The starting design is a 63-residue minibinder that rests its first and third helices against the target, a macro domain-containing protein from Oscillatoriales.

Target sequence: MKNRIKIIQGDIARQEVDAIVNSTDRALSAGSMVSNSIHKIAGVELKEACRKLITCEYGEAKITSGYNLSAKWVIHTVPARWQSGNLEDKNILIRCYRNSLALAEKYAIKTIAFPTIATGALHFPVEVAARIAITEVMKIFLESQSIEKVIIVCFKIEVYEKYLEVFREIFEYKIIGE

Starting design: SIDEYSLPILRLLARILNSKAENIEKDIEAAQKYIDIAKNYNEEEAKGYIILHKAAKEKLEKQ

Predicted complex (target, then binder):
Amino acid sequence: MKNRIKIIQGDIARQEVDAIVNSTDRALSAGSMVSNSIHKIAGVELKEACRKLITCEYGEAKITSGYNLSAKWVIHTVPARWQSGNLEDKNILIRCYRNSLALAEKYAIKTIAFPTIATGALHFPVEVAARIAITEVMKIFLESQSIEKVIIVCFKIEVYEKYLEVFREIFEYKIIGE
Amino acid sequence: SIDEYSLPILRLLARILNSKAENIEKDIEAAQKYIDIAKNYNEEEAKGYIILHKAAKEKLEKQ
Repeated sequence: MKNRIKIIQGDIARQEVDAIVNSTDRALSAGSMVSNSIHKIAGVELKEACRKLITCEYGEAKITSGYNLSAKWVIHTVPARWQSGNLEDKNILIRCYRNSLALAEKYAIKTIAFPTIATGALHFPVEVAARIAITEVMKIFLESQSIEKVIIVCFKIEVYEKYLEVFREIFEYKIIGE
Repeated sequence: SIDEYSLPILRLLARILNSKAENIEKDIEAAQKYIDIAKNYNEEEAKGYIILHKAAKEKLEKQ
């Protein structure tokens, strides 16, 4: 299970995988650093495809072609802003992962790359976001027939170090004296 | 808060599901106790732990 999860620093839009996940807004517009990078490489056809989808609600996921991306597919999902850490903030993020992974299974996707959803301008505490991501990925590996590898792509080194720390605490924690 | 319990739960379940647990029954019981507490704080998050816990118990039954 742990060997099927990779945490890397890099650019989500340049990943050579079957699908990448686009963290976006309800209008499916290019408004975040992640969305801007993906649209820049994919080209105008992705923007037009997103317009035809019209909307995507918080926690929902929708799929398009990757167009000029190395990835064959883009899965668009909409996180919410972290407010007071109420239960709905976490639940929306859980649904982002769950629904994106369900689409990946439906489309027989073998490799999928996620950005660190909600950890930038939406202000999710990084450790909380990392635990949610890893939990939902562990769940899909129990049920998936197609998904072989999940990559979590961190843009900023600070976020990368935190996701890697959480990953090690879950999968590689060794109590001294054991 | 649930954050106090979520990391211990995930750590125990990851050990079992990656075949690294030295005492699977002990780890399953410990995880159940944390999950019972976690359900009171966030049911949607706890569903994930319950699913993983069920898979860990099934692995034990196959040994």

The binder's helix 1 runs from the target's Arg131 past Ile170 and Phe171 to Met1. Helix 3 and the loop before it follow the target's Leu87, Asn91, Arg98, Lys139 and Leu142. Every structure and outcome here is a computed prediction, not a laboratory measurement. Mutations always refer to the binder.

## Variant 1

Problem. How do R11Q in helix 1 and E44L in helix 3 change the starting design?

Solution. The modelled interface improves greatly, making this the running best. Gln11 keeps arginine's hydrogen bond to the target's Glu169 backbone and its contact with Tyr173. Leu44 gives up a salt bridge to the target's Arg98 but lies against Asn91, Ile94 and Arg98, with a backbone hydrogen bond to the last. Covering nonpolar surface may outweigh the lost charge pair, though neither mutation is tested alone.

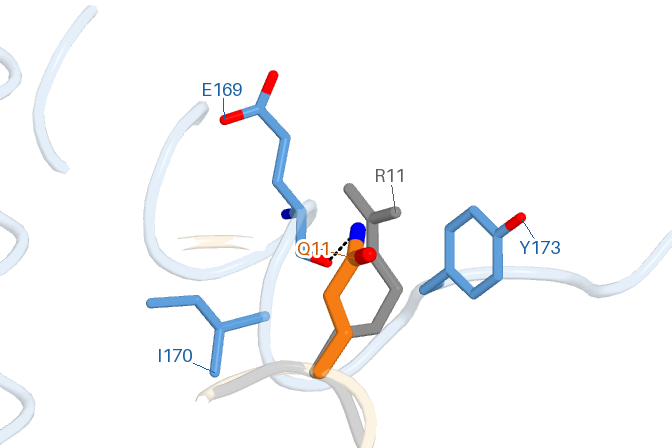
R11Q near the target's Glu169, Ile170 and Tyr173, with the old side chain gray, the new one orange and target residues blue. Dashes in these pictures mark polar contacts in a single prediction; some don't hold up in repeat predictions, and the text doesn't count them.

## Variant 2

Problem. What follows from S6V in helix 1 and A38L in helix 2?

Solution. The variant is far inferior by the score, with no reliable placement on the target. Valine cannot supply Ser6's hydrogen bond to the target's Arg131. Ala38 has no lasting target contact, so leucine there might instead disturb the binder's fold.

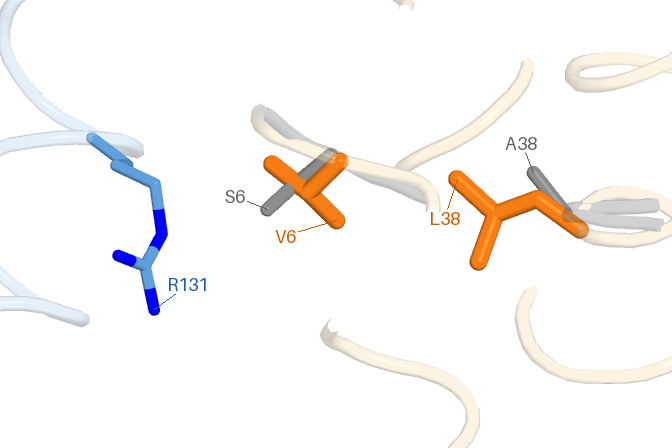
S6V and A38L, shown with the target's Arg131.

## Variant 3

Problem. How does the design fare with S6Q and L44H?

Solution. It is expected to be a much weaker binder, and its position becomes uncertain. Glutamine may be too long to replace Ser6 beside the target's Arg131, while polar histidine may suit Ile94 less well than leucine does. Either could be responsible.

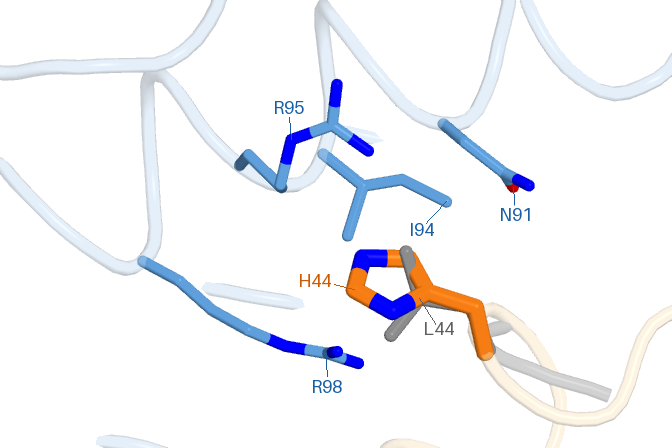
L44H among the target's Asn91, Ile94, Arg95 and Arg98.

## Variant 4

Problem. What does N18D do at the end of helix 1?

Solution. The variant is superior by the score and becomes the running best. Asp18 retains asparagine's hydrogen bonds to the target's Met1 and Lys2 backbone, adds one to Tyr173, and nestles against Met1 and Tyr173. A carboxylate is a good acceptor, which plausibly suits these donors. The binder's Leu12 also reaches the target's Ile175, and its Arg15 bonds to the target's Tyr173 backbone.

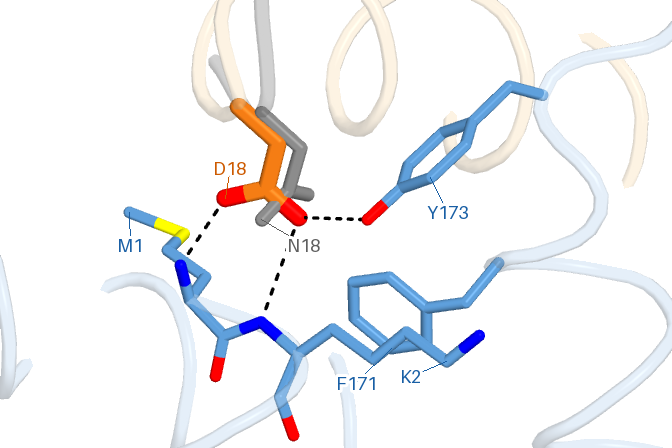
N18D beside the target's Met1, Lys2, Phe171 and Tyr173.

## Variant 5

Problem. What happens when Q11R and L44E restore two starting residues?

Solution. The modelled interface deteriorates. Gln11 bonds to the backbone of the target's Glu169 and Lys174 and touches Ile175, whereas arginine only grazes Glu169 and Ile170. Glu44 regains the salt bridge to the target's Arg98 but leaves Ile94. The binder's Leu12 and Arg15 lose contacts too. This supports keeping the pair from variant 1 without separating their effects.

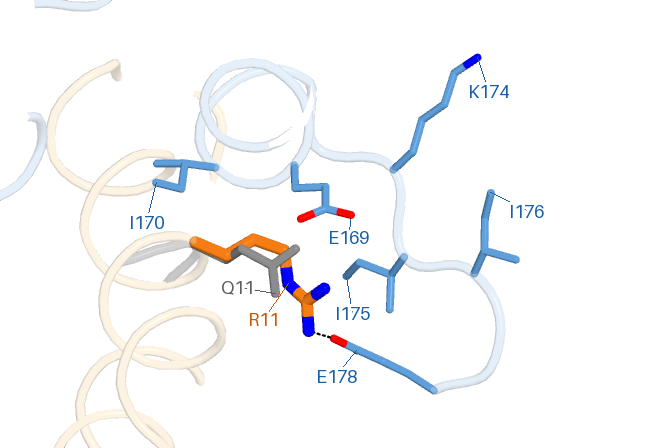
Q11R near the target's Glu169, Ile170, Lys174 and Ile175.

## Variant 6

Problem. What is the effect of K20Q, in the loop after helix 1, with G48D in helix 3?

Solution. This variant is expected to be a stronger binder and takes over as the running best. Gln20 touches the target's Tyr173 as lysine did, but removes a positive charge that sat near the target's Lys2 in the starting design. Gly48 hardly reaches the target; Asp48 forms salt bridges with its Arg98 and Lys139, despite the nearby Glu136. Those bridges are an appealing explanation, but the mutations arrive together.

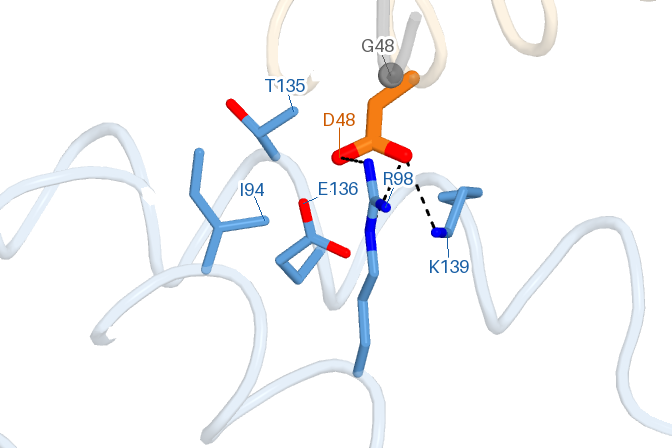
G48D facing the target's Arg98, Glu136 and Lys139.

## Variant 7

Problem. How do Q11R and L17F, both in helix 1, compare with the running best?

Solution. The pair is inferior by the score. Arg11 keeps the hydrogen bond to the target's Glu169 backbone but loses Ile175, as do the binder's Leu12 and Arg15. Phe17 extends leucine's contact with the target's Met1 to Met138 and Leu142. The looser hold on Ile175 may matter, though either mutation could carry the cost.

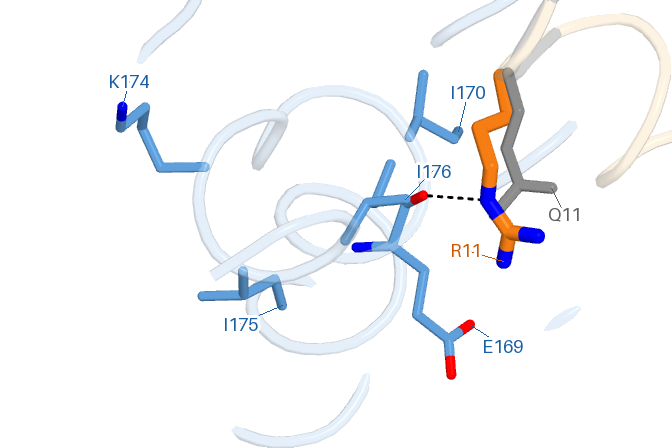
Q11R with the target's Glu169, Lys174 and Ile175.

## Variant 8

Problem. And if Q11R is paired with E45L in helix 3?

Solution. The prediction is for a weaker binder. Arg11 again loses the target's Ile175, this time touching Tyr173. Leu45 stays against the target's Ile94 and adds Thr135, but cannot make glutamate's salt bridge to Lys90. Both losses are plausible causes.

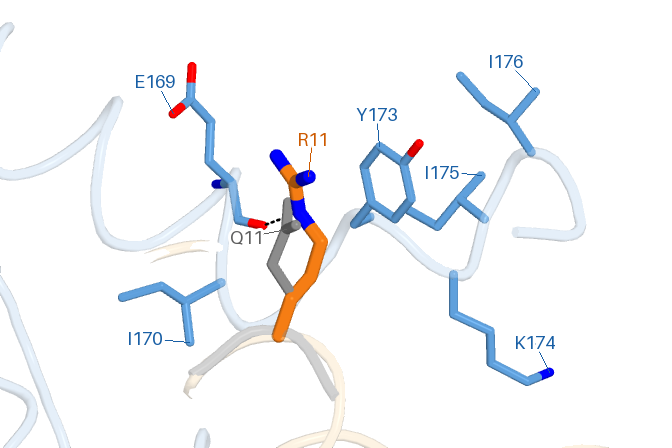
Q11R alongside the target's Glu169, Tyr173 and Ile175.

## Variant 9

Problem. What comes of combining L17F with E45L?

Solution. The modelled interface deteriorates sharply. Phe17 again reaches the target's Met1, Met138 and Leu142. Leu45, lacking glutamate's link to the target's Lys90, now has no stable contact at all, and the binder's Arg15 lets go of the target's Tyr173.

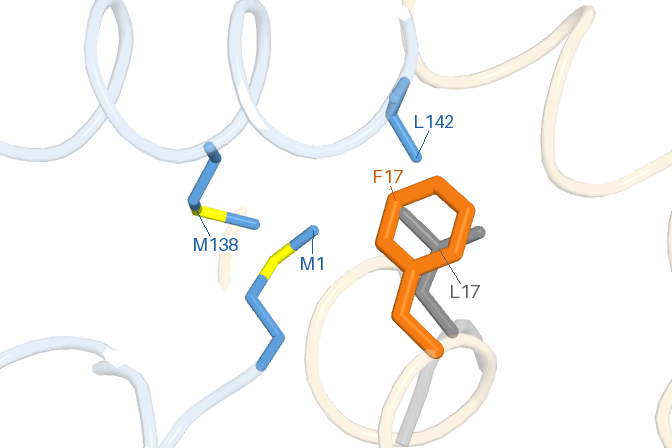
L17F against the target's Met1, Met138 and Leu142.

## Variant 10

Problem. What does L17F do alone?

Solution. It is inferior by the score. The ring adds the target's Met138 and Leu142 to leucine's contact with Met1, so the contacts do not explain the decline. L17F could therefore account for variant 7 by itself, while the larger drop in variant 9 suggests that E45L has a cost of its own.

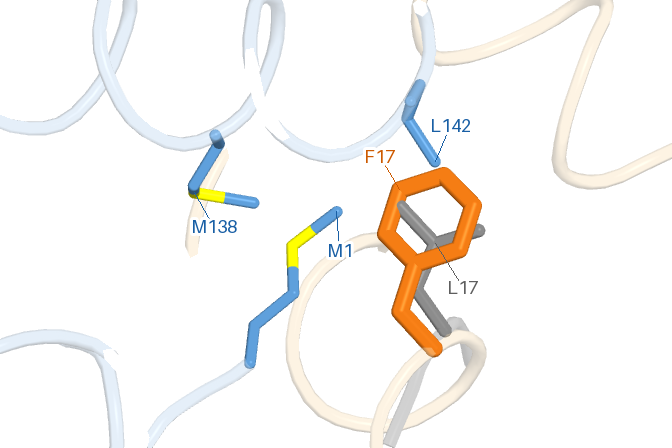
L17F with the target's Met1, Met138 and Leu142.

## Variant 11

Problem. How does A14Y in helix 1 fare alongside L44E?

Solution. A much weaker binder is expected. Tyr14 keeps alanine's contact with the target's Phe171 and extends to Met1 and Lys2. Meanwhile the binder's Leu17 loses the target's Met1 and its Arg15 loses the target's Tyr173, which suggests crowding. Glu44 once more trades the target's Ile94 for a salt bridge to Arg98, so the blame cannot be divided.

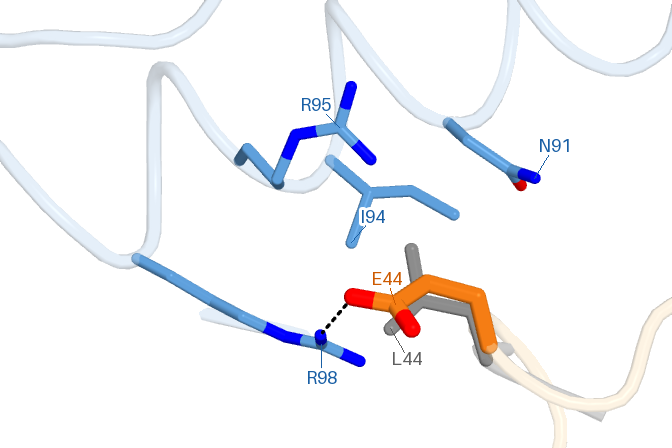
L44E by the target's Asn91, Ile94, Arg95 and Arg98.

## Variant 12

Problem. What results when L10F and L44F replace leucines in both contact helices?

Solution. The variant is far inferior by the score. Phe10 keeps the target's Thr135 but exchanges Ile170 for Met138 and Lys139. Phe44 holds none of leucine's contacts with the target's Asn91, Ile94 and Arg98. Both side chains remain hydrophobic, so the trouble is probably size or shape at one or both sites.

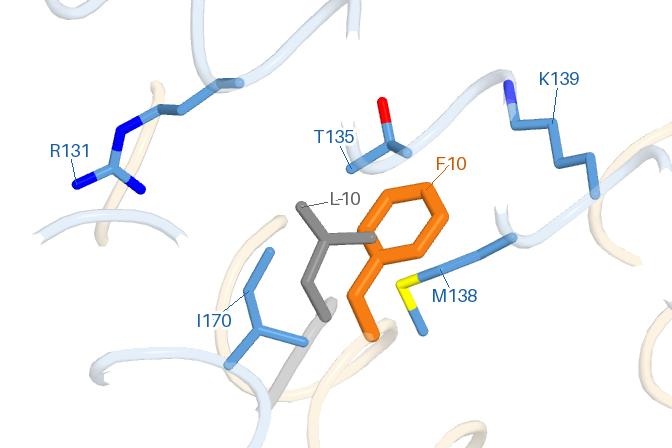
L10F amid the target's Thr135, Met138, Lys139 and Ile170.

## Variant 13

Problem. What does N42E do in the loop before helix 3?

Solution. The modelled interface deteriorates greatly. Asn42 rests on the target's Leu87 and hydrogen-bonds to Asn91, while glutamate finds no steady partner. The binder's Leu44 also shifts from the target's Asn91 to Leu87. Since this mutation stands alone, the short, neutral amide appears important for seating helix 3.

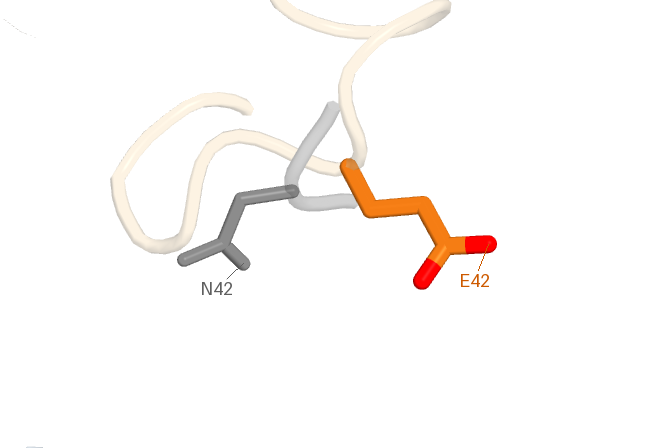
N42E, with the old binder laid onto the new pose and no target residue near enough to draw.

## Variant 14

Problem. How do S6T in helix 1 and L52M in helix 3 affect the design?

Solution. The variant is about level by the score, and the running best stays. Thr6 hydrogen-bonds to the target's Arg131, which serine only brushes in the running best. Met52 keeps leucine's contacts with the target's Met138 and Leu142 and adds Lys139. Preserving a small hydroxyl and a flexible nonpolar chain seems to be tolerated.

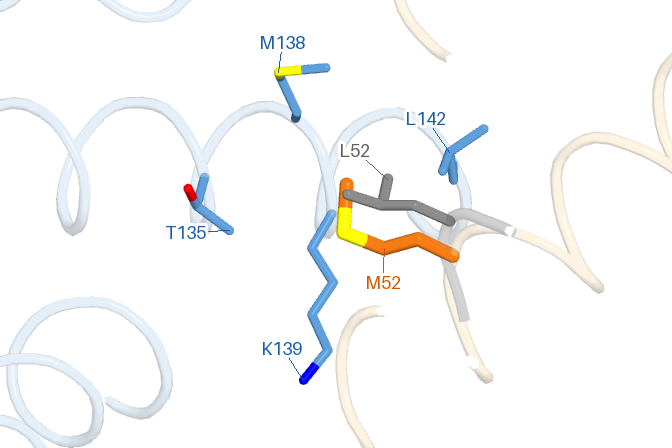
L52M next to the target's Met138, Lys139 and Leu142.

## Variant 15

Problem. What is the outcome of R15G in helix 1 with L52V?

Solution. The variant is expected to be a far weaker binder, and no dependable pose emerges. Glycine removes Arg15's salt bridge to the target's Glu178, its bond to the Tyr173 backbone and its packing against Tyr173 and Ile175. Valine may be too short to replace Leu52 against the target's Met138 and Leu142. Both substitutions also tend to destabilize helices.

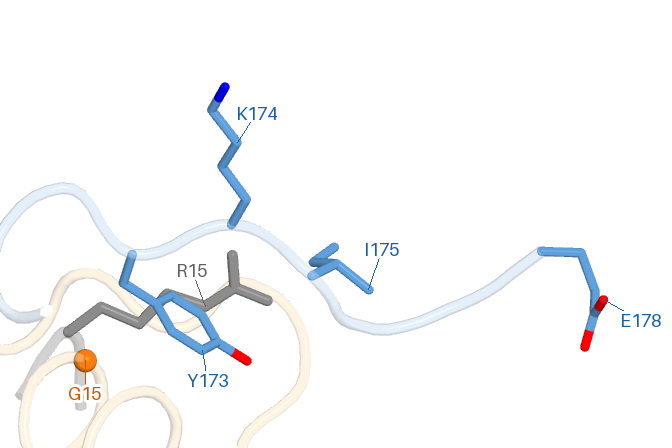
R15G near the target's Tyr173, Lys174, Ile175 and Glu178.

## Variant 16

Problem. What about R15M together with L17E?

Solution. The result is far inferior by the score, and the binder cannot be placed with confidence. Methionine is long but cannot reproduce Arg15's polar links to the target's Tyr173 and Glu178. Glu17 puts a charge where leucine meets the target's nonpolar Met1. Either mismatch might suffice.

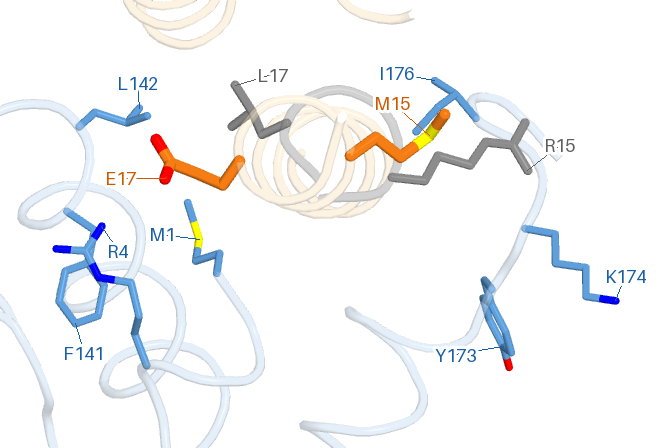
R15M and L17E with the target's Met1, Leu142, Tyr173 and Lys174.

## Variant 17

Problem. How do the neighbouring mutations N42K and L44E fare?

Solution. The modelled interface deteriorates severely, leaving no trustworthy pose. Lysine replaces the amide that bonds to the target's Asn91, and glutamate replaces the leucine covering Ile94. Together with variant 13, this suggests that long, charged side chains suit position 42 poorly, although L44E may contribute here.

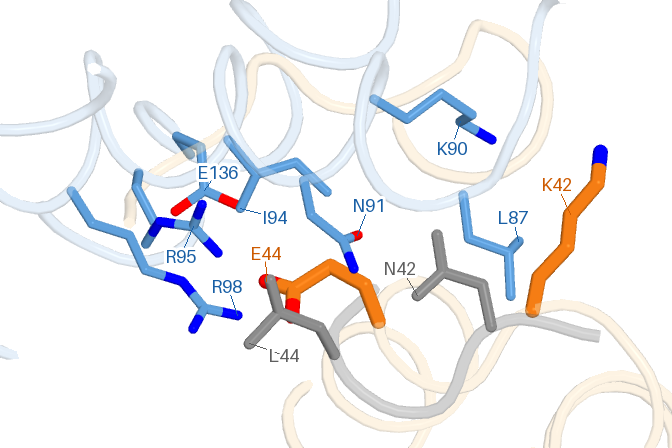
L44E and N42K, with the variant laid onto the earlier design's pose near the target's Leu87, Asn91, Ile94 and Arg98.

## Variant 18

Problem. What do the conservative mutations D18N and D48E bring?

Solution. A much weaker binder is predicted. Asn18 keeps the bonds to the target's Met1 and Lys2 backbone but loses Tyr173, as do the binder's Arg15 and Gln20. Glu48 retains the salt bridges to the target's Arg98 and Lys139 but now presses against Ile94 and the like-charged Glu136. Variant 4 implicates D18N, and the longer acid may add to the loss.

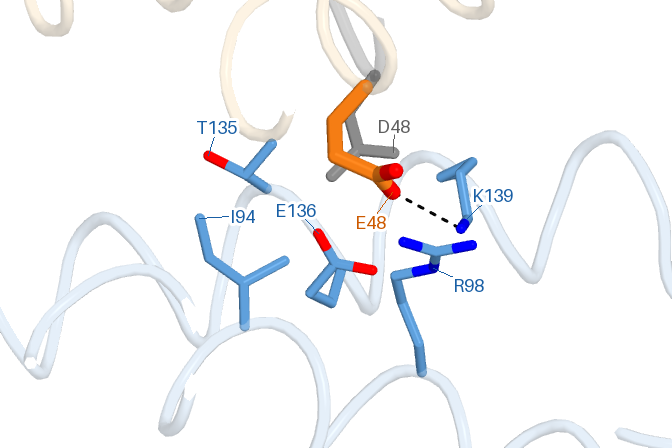
D48E among the target's Ile94, Arg98, Glu136 and Lys139.

## What the target wants

The best design overall is variant 6, carrying R11Q, N18D, K20Q, E44L and G48D. It is far superior to the start by the score, and its interface is predicted with confidence.

Final design: SIDEYSLPILQLLARILDSQAENIEKDIEAAQKYIDIAKNYNELEAKDYIILHKAAKEKLEKQ

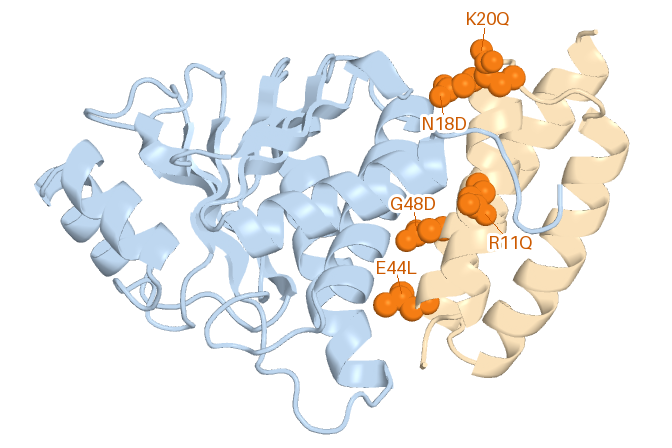
The final complex, with the target pale blue, the binder pale orange and side chains that differ from the start as orange spheres.

Along helix 1, the predictions favor aspartate at position 18, accepting hydrogen bonds from the target's Met1, Lys2 and Tyr173. They favor leucine over phenylalanine at 17, against the target's Met1. With less direct evidence, they support Gln11 against the target's Glu169 and Ile175, Arg15 reaching its Tyr173 and Glu178, and a neutral Gln20. Leu10 and a small Ala14 cover the target's Ile170 and Phe171, and position 6 appears to accept serine or threonine.

Around helix 3, the predictions favor asparagine at 42 for the target's Asn91. Paired mutations point to leucine at 44 over the target's Ile94, glutamate at 45 for its Lys90, and aspartate at 48 between its Arg98 and Lys139. Position 52 appears to take leucine or methionine against the target's Met138 and Leu142.

The changes to avoid, by these predictions, are aromatic rings at 10, 14, 17 or 44, long charged side chains at 42, and the loss of Arg15 or Asp18. Only L17F, N42E and the choice of aspartate at 18 are tested singly, so they offer the firmest guidance.